# Editing an antibody Fv against mRpL10

The target was large ribosomal subunit protein uL10m (mRpL10) from Drosophila melanogaster.

Target sequence: RGKINIQRPKAPHYERARVVAVTQPKYPELPKAKSCFKTRAERTQQQQENPYNEIIAREVRNWLDHSRLVAFFHLSSITADDIFRVRVQLHKQNLHLKSYGSKIIEQAVKNTRYEAIVPLFHSNHCIVFSPDPEKTAALLRIVRRVPQMVLLGGIVEETMLSRNQLVAYAQMPGLHAVQAQLVQTLSQAPGHLIQQLQAHQNSFVQVLDVHAKNQMNEETPKST

Starting Fv, numbered sequentially along each chain: VH: QVELVQSGAEVKKPGESLKISCKGSGYSFTDFWIGWVRQAPGKGLEWMGQIYPGDSDTRYSPSFQGQVTISADKSISTAYLQWSSLKASDTAMYYCATSFYYWGEFDYWGQGTLVTVSS VL: DIALTQPASVSGSPGQSITISCTGTSSDVGGYNYVSWYQQHPGKAPKLMIYDVSNRPSGVSNRFSGSKSGNTASLTISGLQAEDEADYYCSSYDSYSTPYVFGGGTKLTVL

Computed backbone of the complex, before any changes:
């Protein structure tokens, strides 16, 4: 990596090179991935004077609060015409494609259980919201033909799911029947039905717990 | 259970109008594209266009733009292919098909409607 | 303007494997474009055999497989059977549904 190369007289810019040498083409990998949380927090502090960020963050909170399906994607280079066509196709299925800055996402999920999603937004990204969790299969079928959108994971019925869990969720037949059976089981308390549902859920929860613990180990402040 | 049933064969003269139909059942008709595919006698398949019945979003092949009208009536789960003035070259088998993969691969097909245009 | 080239015919004996090719441009077959294969018996509607280059719909025998290399997609039928005698069409589409193109078709004869 090396230090600022002051001896590189490339006109721009050699005075500016003293300021930006290692950043130089704008640290395209690091700025795209955004700073780590600690660095981002420092820069957010420098920009706290922008009240429109809070208005947009409220919009994101409203989407999160009223969507039973939320899916997160990495977005690679795609033309405006192509992403518009994808948005139209998704909208036909009540799937709402949105993009927000990572700082705004951080504000929107601050002090919520969804703070763990913030690392997903270090790169170029988009989010799909829907009130209809049964549309998860349609979402995955539509984006399967859009290689520029890479699924990272999602939230279904307030439960965070990994990429593989969300794909598995989309393939489960009778999910509404399973949810209704769970409610009825709690009302009637038949032990074997609870055990069958819990065995299914324990498989999902176990995978999610390992994923969440891996994320929390990276963010746990006390250790080392 | 998914079924596309097309209207019966037609024999017409050049210059006449025609509207053929495709009725879908066993699925949510408004949630999936329905396309029309032409096959002239002894020839290959040609995609003519498609419609999304939920909002009537309609797409045409450049070869058929302005030559036919594709429409749908979602209240009776029926798509239509329509000519205002038939030509002898319109003699062909016409298939409707739907795409449950959302992007134009047709996994369910109607039985076909033979249209014969001769003087 | 988009064209997919298939051989007019291929033939094979029962039990053999045969391959049907579908060649286009990088805008037709390469890159992000997806290829499907359809089987059509005489007097019948086409049937989707392969989508997304290599995926089989439910109910399609695993004797049918698809692949792509460069600008050429291929349908391979292993363990050839008499009922495989039909016309086969490739098609190309992108994720954005324009334009949709069929190949000219290949007649498969089982000897």

All structures and binding outcomes described here were predicted by computation, and none was measured.

## Step 1: VH F100->L and Y101->L, VL V29->I and S36->H

These four edits gave a design that ranked lower than the starting Fv, which remained the working design. In CDR-H3, the backbone of VH F100 had hydrogen-bonded to target R141, and VH Y101 had rested against the same arginine. Neither VL V29 nor VL S36, both in CDR-L1, had held a consistent contact. The edited Fv could not be placed reliably on the target, so the loss of two aromatic rings could not be separated from possible indirect effects of the VL edits.

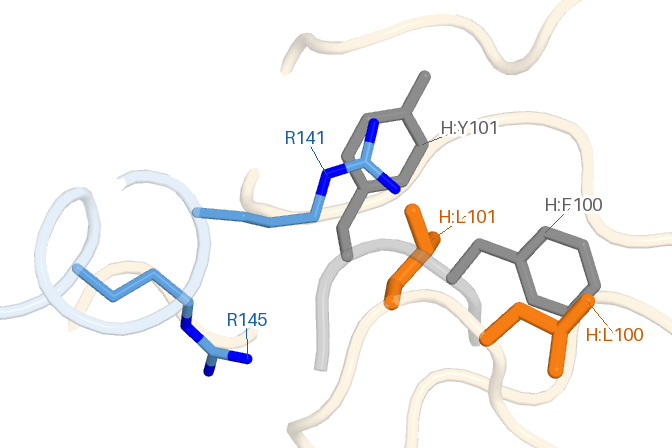
VH F100->L and Y101->L are shown with target R141 and R145, with old side chains in gray, new ones in orange and target residues in blue. Each close-up shows one of several predicted models, with close polar atoms joined by dashes; only those that persist from model to model count as bonds in the text.

## Step 2: VL Y51->E, D52->Q and S95->M

Predicted binding was far weaker, and the edits were dropped. Framework residue VL Y51 had lain against target R144, while VL D52 in CDR-L2 had formed salt bridges with target R144 and R145. VL S95 in CDR-L3 had touched target R145 and hydrogen-bonded to its backbone. No dependable pose emerged afterwards. Glutamine cannot form a salt bridge and methionine lacks serine's hydroxyl, so a poorer fit around these arginines was a plausible cause.

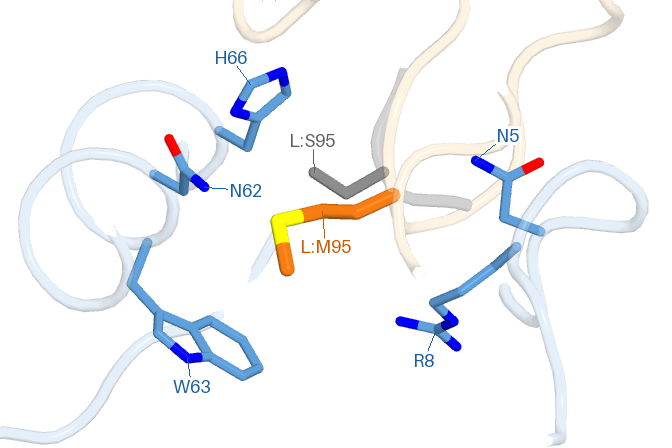
VL S95->M is shown with target N5, R8, N62, W63 and H66, with the old binder superimposed on the new pose.

## Step 3: VH Y101->L, VL V29->I, D94->T and T98->D

This combination was predicted to bind better and became the working design. Where VH Y101 had leaned on target R141, the new leucine made a backbone hydrogen bond to target R144. The pose shifted, and VL D52 stopped packing against target R145. The three edited VL positions, in CDR-L1 and CDR-L3, had no lasting target contact before or after.

Because the new bond used the backbone, the gain may have come from how the loop sat, although no edit was isolated. VH Y101->L and VL V29->I had also appeared in step 1, which suggested that the other edits there, or their combination with these, had caused that decline.

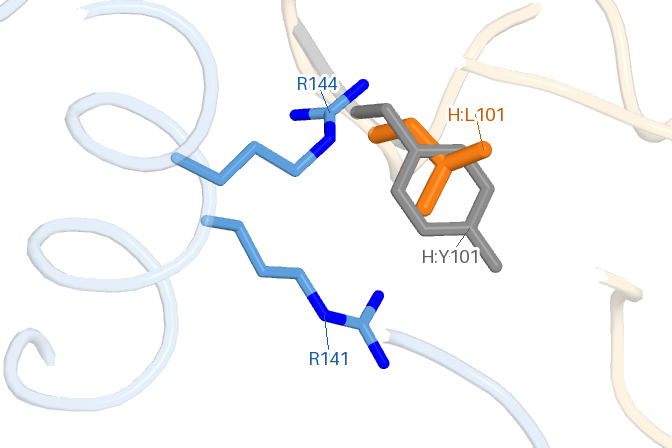
VH Y101->L is shown with target R141 and R144, with the old binder overlaid on the new pose.

## Step 4: VH W33->H and D55->K, VL Y34->T

The result was a far poorer predicted binder, and the working design was retained. VH W33 in CDR-H1 had packed against target K92, and VH D55 in CDR-H2 had paired with that lysine's charge. VL Y34 in CDR-L1 had lain against target R145. The new complex was too uncertain for contacts to be assigned. Large aromatic rings suit the long aliphatic stems of lysine and arginine, so shrinking two of them could have hurt, as could placing a positive charge beside target K92.

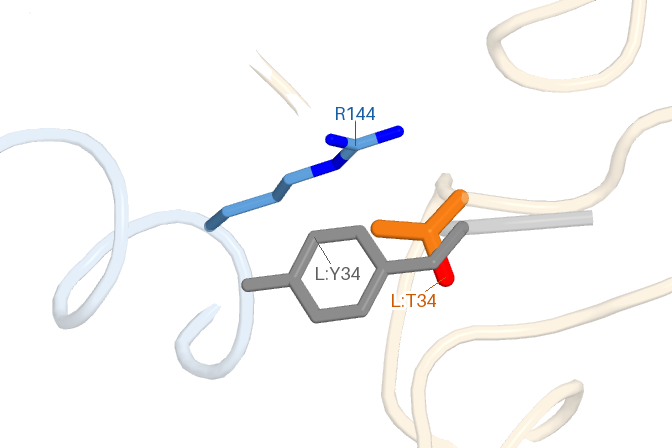
VL Y34->T is shown with target R144, with the old binder superimposed on the new pose.

## Step 5: VH T98->R and E105->D, VL Y100->F

The ranking was about the same, and the edits were not carried forward. In CDR-H3, VH E105 had formed salt bridges with target R144 and R145, whereas the shorter aspartate reached only R145. VH T98 had made no regular contact, and its replacement brought a positive charge close to target R141. VL position 100 in CDR-L3 engaged the target with neither side chain.

As the pose shifted, VH F32 came to rest on target R141 and T224, and VH D31 approached the similarly charged target E219. Hydrogen bonds from VH Y52, F100 and L101 to target K92, R141 and R144, respectively, were lost. The added packing may have offset these costs.

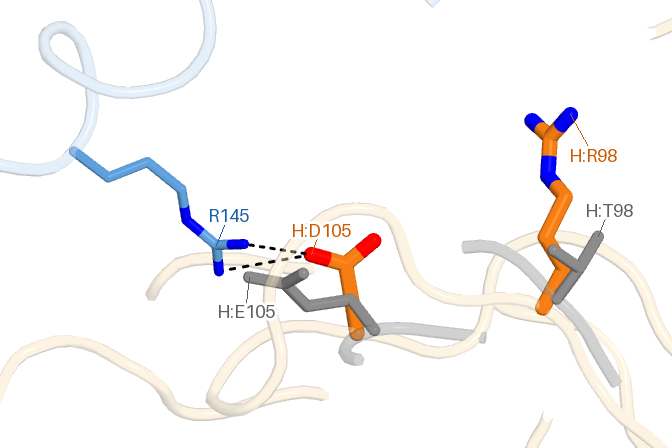
VH E105->D and T98->R are shown with target R145, with the old binder overlaid on the new pose.

## Step 6: VL Y96->W and Y100->F

The modelled interaction got much weaker, and both CDR-L3 edits were discarded. VL Y96 had packed against target R85, while VL Y100 had lacked a stable contact. The variant had no trustworthy placement on the target. Since VL Y100->F had been tolerated among the edits of step 5, the bulkier tryptophan may have fitted this particular pose badly, but the pair did not establish that.

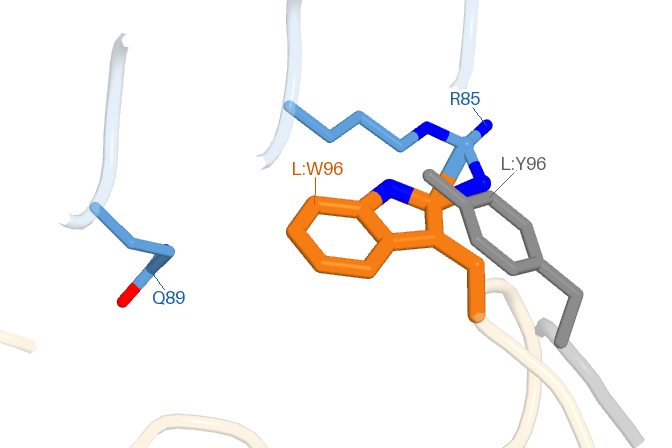
VL Y96->W is shown with target R85 and Q89, with the old binder superimposed on the new pose.

## Step 7: VL G31->K and T94->A

This pair ranked far lower, leaving the working design unchanged. Neither VL G31 in CDR-L1 nor VL T94 in CDR-L3 had consistently touched the target, and the edited Fv yielded no reliable pose. The contacts therefore did not explain the result.

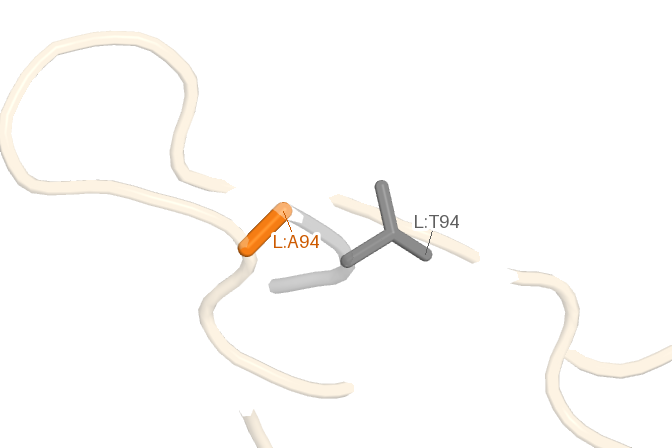
VL T94->A is shown with the old binder overlaid on the new pose and no target residue near enough to draw.

## Step 8: VH F32->Y and T98->R, VL Y100->F

Predicted binding was far stronger, and all three edits entered the working design. The Fv adopted a different pose. VH F32 in CDR-H1 had made no persistent contact, but tyrosine, which adds a hydroxyl to the same ring, hydrogen-bonded to target R141. VH position 98 and VL position 100 had no regular target partner before or after.

The latter two edits had been part of the neutral step 5, which differed by keeping VH F32 and carrying VH E105->D. That comparison was consistent with a contribution from the new tyrosine, although retaining the longer glutamate could also have mattered.

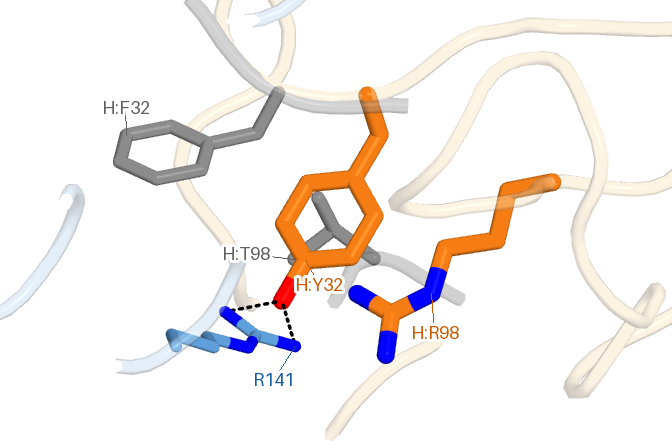
VH F32->Y and T98->R are shown with target R141.

## Step 9: VH Y108->V, VL G31->K and Y96->W

The variant was predicted to bind about as well as the working design and was not adopted. VL K31 formed a salt bridge with target D82, where glycine had offered no contact. VL W96 preserved the tyrosine's packing against target F84 and R85 and extended it to V88. VH position 108 in CDR-H3 remained without a steady partner. The pose shifted and VL Y51 lost its packing against target R145, which may have cancelled the gains.

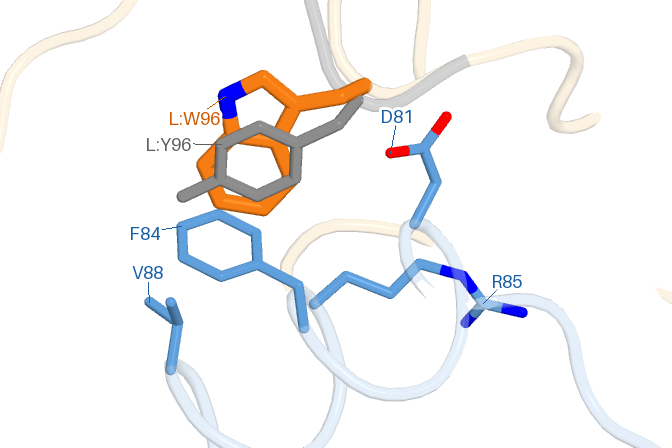
VL Y96->W is shown with target D81, F84, R85 and V88.

## Step 10: VH F100->Y

Predicted binding was essentially unchanged, so VH F100 stayed. Both residues packed against target R141 and I142 and hydrogen-bonded through their backbone to target Q89. A shift in pose added a hydrogen bond between VH D31 and target Q93 without evident benefit. The shared ring and backbone appeared to supply what this position contributed.

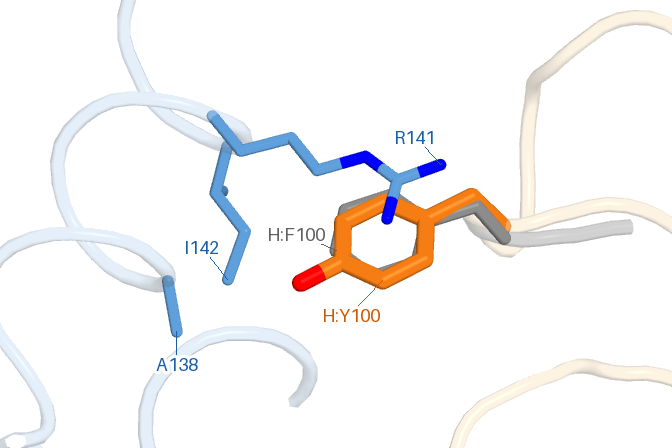
VH F100->Y is shown with target A138, R141 and I142.

## Step 11: VL Y96->W

Alone, this edit ranked about level with the working design and was not kept. The larger ring again added target V88 to the contacts with F84 and R85, and VL Y51 again came away from target R145 as the pose shifted. The site apparently accepted either aromatic residue in this arrangement, suggesting that the steep decline in step 6 had depended on the earlier sequence or pose.

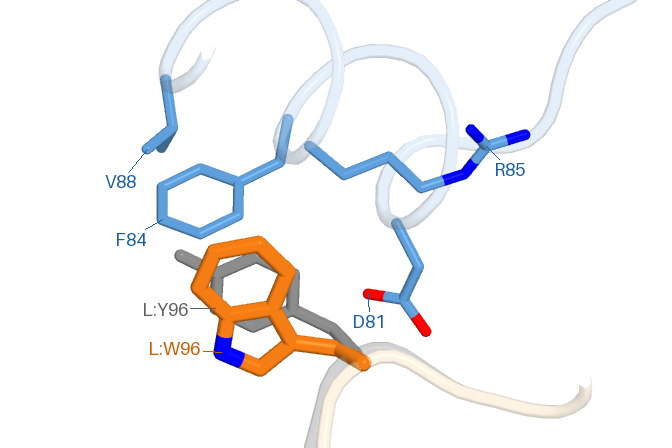
VL Y96->W is shown beside target D81, F84, R85 and V88.

## Step 12: VL G31->K

The modelled interaction hardly changed, and the working design kept its glycine. The lysine again created a salt bridge with target D82, while the pose shifted and VL Y51 lost its packing against target R145. Exposed salt bridges often yield little because both charges are already well solvated, which may have applied here. The edit was at least tolerated in this background, unlike the pair that had included it in step 7.

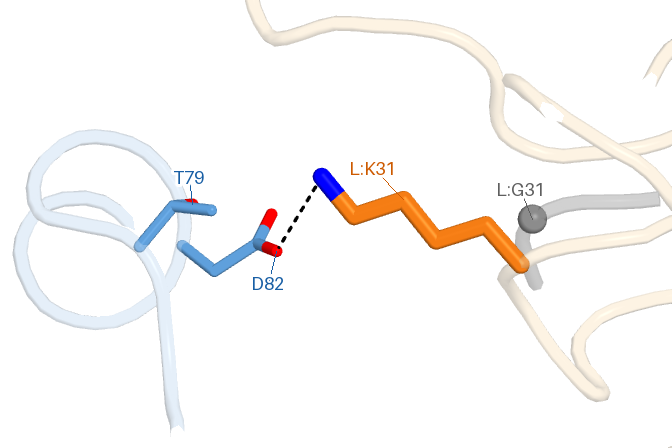
VL G31->K is shown with target T79 and D82.

## Step 13: VH R98->T, VL I29->V and F100->Y

Restoring these three starting residues produced a far poorer predicted binder, and the reversions were rejected. None of the positions held a consistent target contact in either form, yet the Fv took a different pose. Direct contacts offered no explanation, and one or more of the replaced residues may have supported the loops or the pairing of VH with VL. VH Y32 was still present, so it was not sufficient to preserve the gain of step 8.

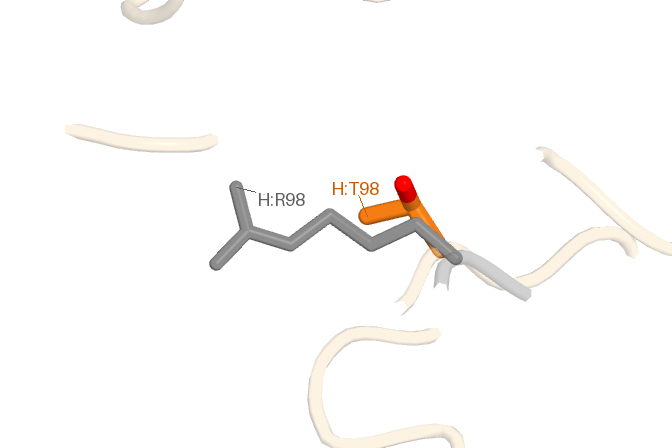
VH R98->T is shown with the old binder superimposed on the new pose and no target residue close enough to draw.

## Step 14: VH Q50->I, VL T94->A

This pair ranked slightly higher and was carried into the working design. Neither VH position 50 in CDR-H2 nor VL position 94 in CDR-L3 steadily touched the target before or after. With a shift in pose, however, VH W103 gained packing against target I142 and a hydrogen bond to the backbone of target R145, while VL Y51 lost its packing against that arginine. The two less polar side chains may have helped seat CDR-H3 indirectly, but their effects were not separated.

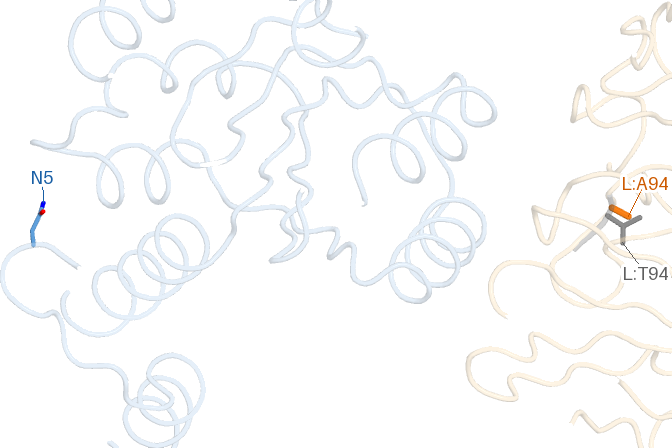
VL T94->A is shown with target N5.

## The resulting design

The design from step 14 was the best overall, ranking far higher than the starting Fv and having a confidently predicted interface. Relative to the start, it carried VH F32->Y, Q50->I, T98->R and Y101->L, together with VL V29->I, D94->A, T98->D and Y100->F.

Final sequence: VH: QVELVQSGAEVKKPGESLKISCKGSGYSFTDYWIGWVRQAPGKGLEWMGIIYPGDSDTRYSPSFQGQVTISADKSISTAYLQWSSLKASDTAMYYCARSFLYWGEFDYWGQGTLVTVSS VL: DIALTQPASVSGSPGQSITISCTGTSSDIGGYNYVSWYQQHPGKAPKLMIYDVSNRPSGVSNRFSGSKSGNTASLTISGLQAEDEADYYCSSYASYSDPFVFGGGTKLTVL

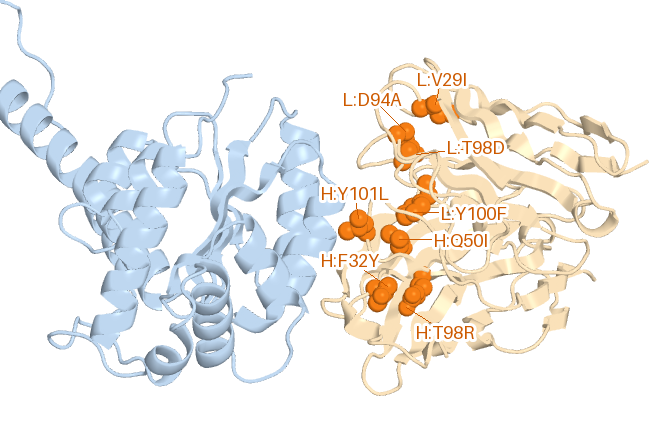
The whole final complex is shown with the target in pale blue, the binder in pale orange and side chains that differ from the start as orange spheres.

## What the predictions favored

The predictions favored aromatic and acidic side chains against a largely helical, basic site. At its center, VH F100, L101 and W103 supplied hydrophobic bulk around target I142, and the backbones of VH F100 and Y102 hydrogen-bonded to target Q89. VH Y32 offered a hydrogen bond to target R141. Target K92 was held by the rings of VH W33 and Y52 and the carboxylates of VH D55 and D57. Target R145 paired with acidic VH E105 and VL D52, while VL Y34 hydrogen-bonded to its backbone. VL Y32, Y93 and Y96 covered the patch formed by target D82, F84 and R85.

The predictions disfavored combined edits that stripped rings and acids from the positions facing target K92, R144 and R145. They also favored keeping VH R98, VL I29 and VL F100 as a set, despite their lack of direct contacts, and slightly preferred VH I50 with VL A94. Tyrosine at VH 100, tryptophan at VL 96 and lysine at VL 31 brought no clear gain in the later pose, and the last two had belonged to strongly disfavored pairs in an earlier one. An added contact alone was therefore a poor guide to stronger predicted binding.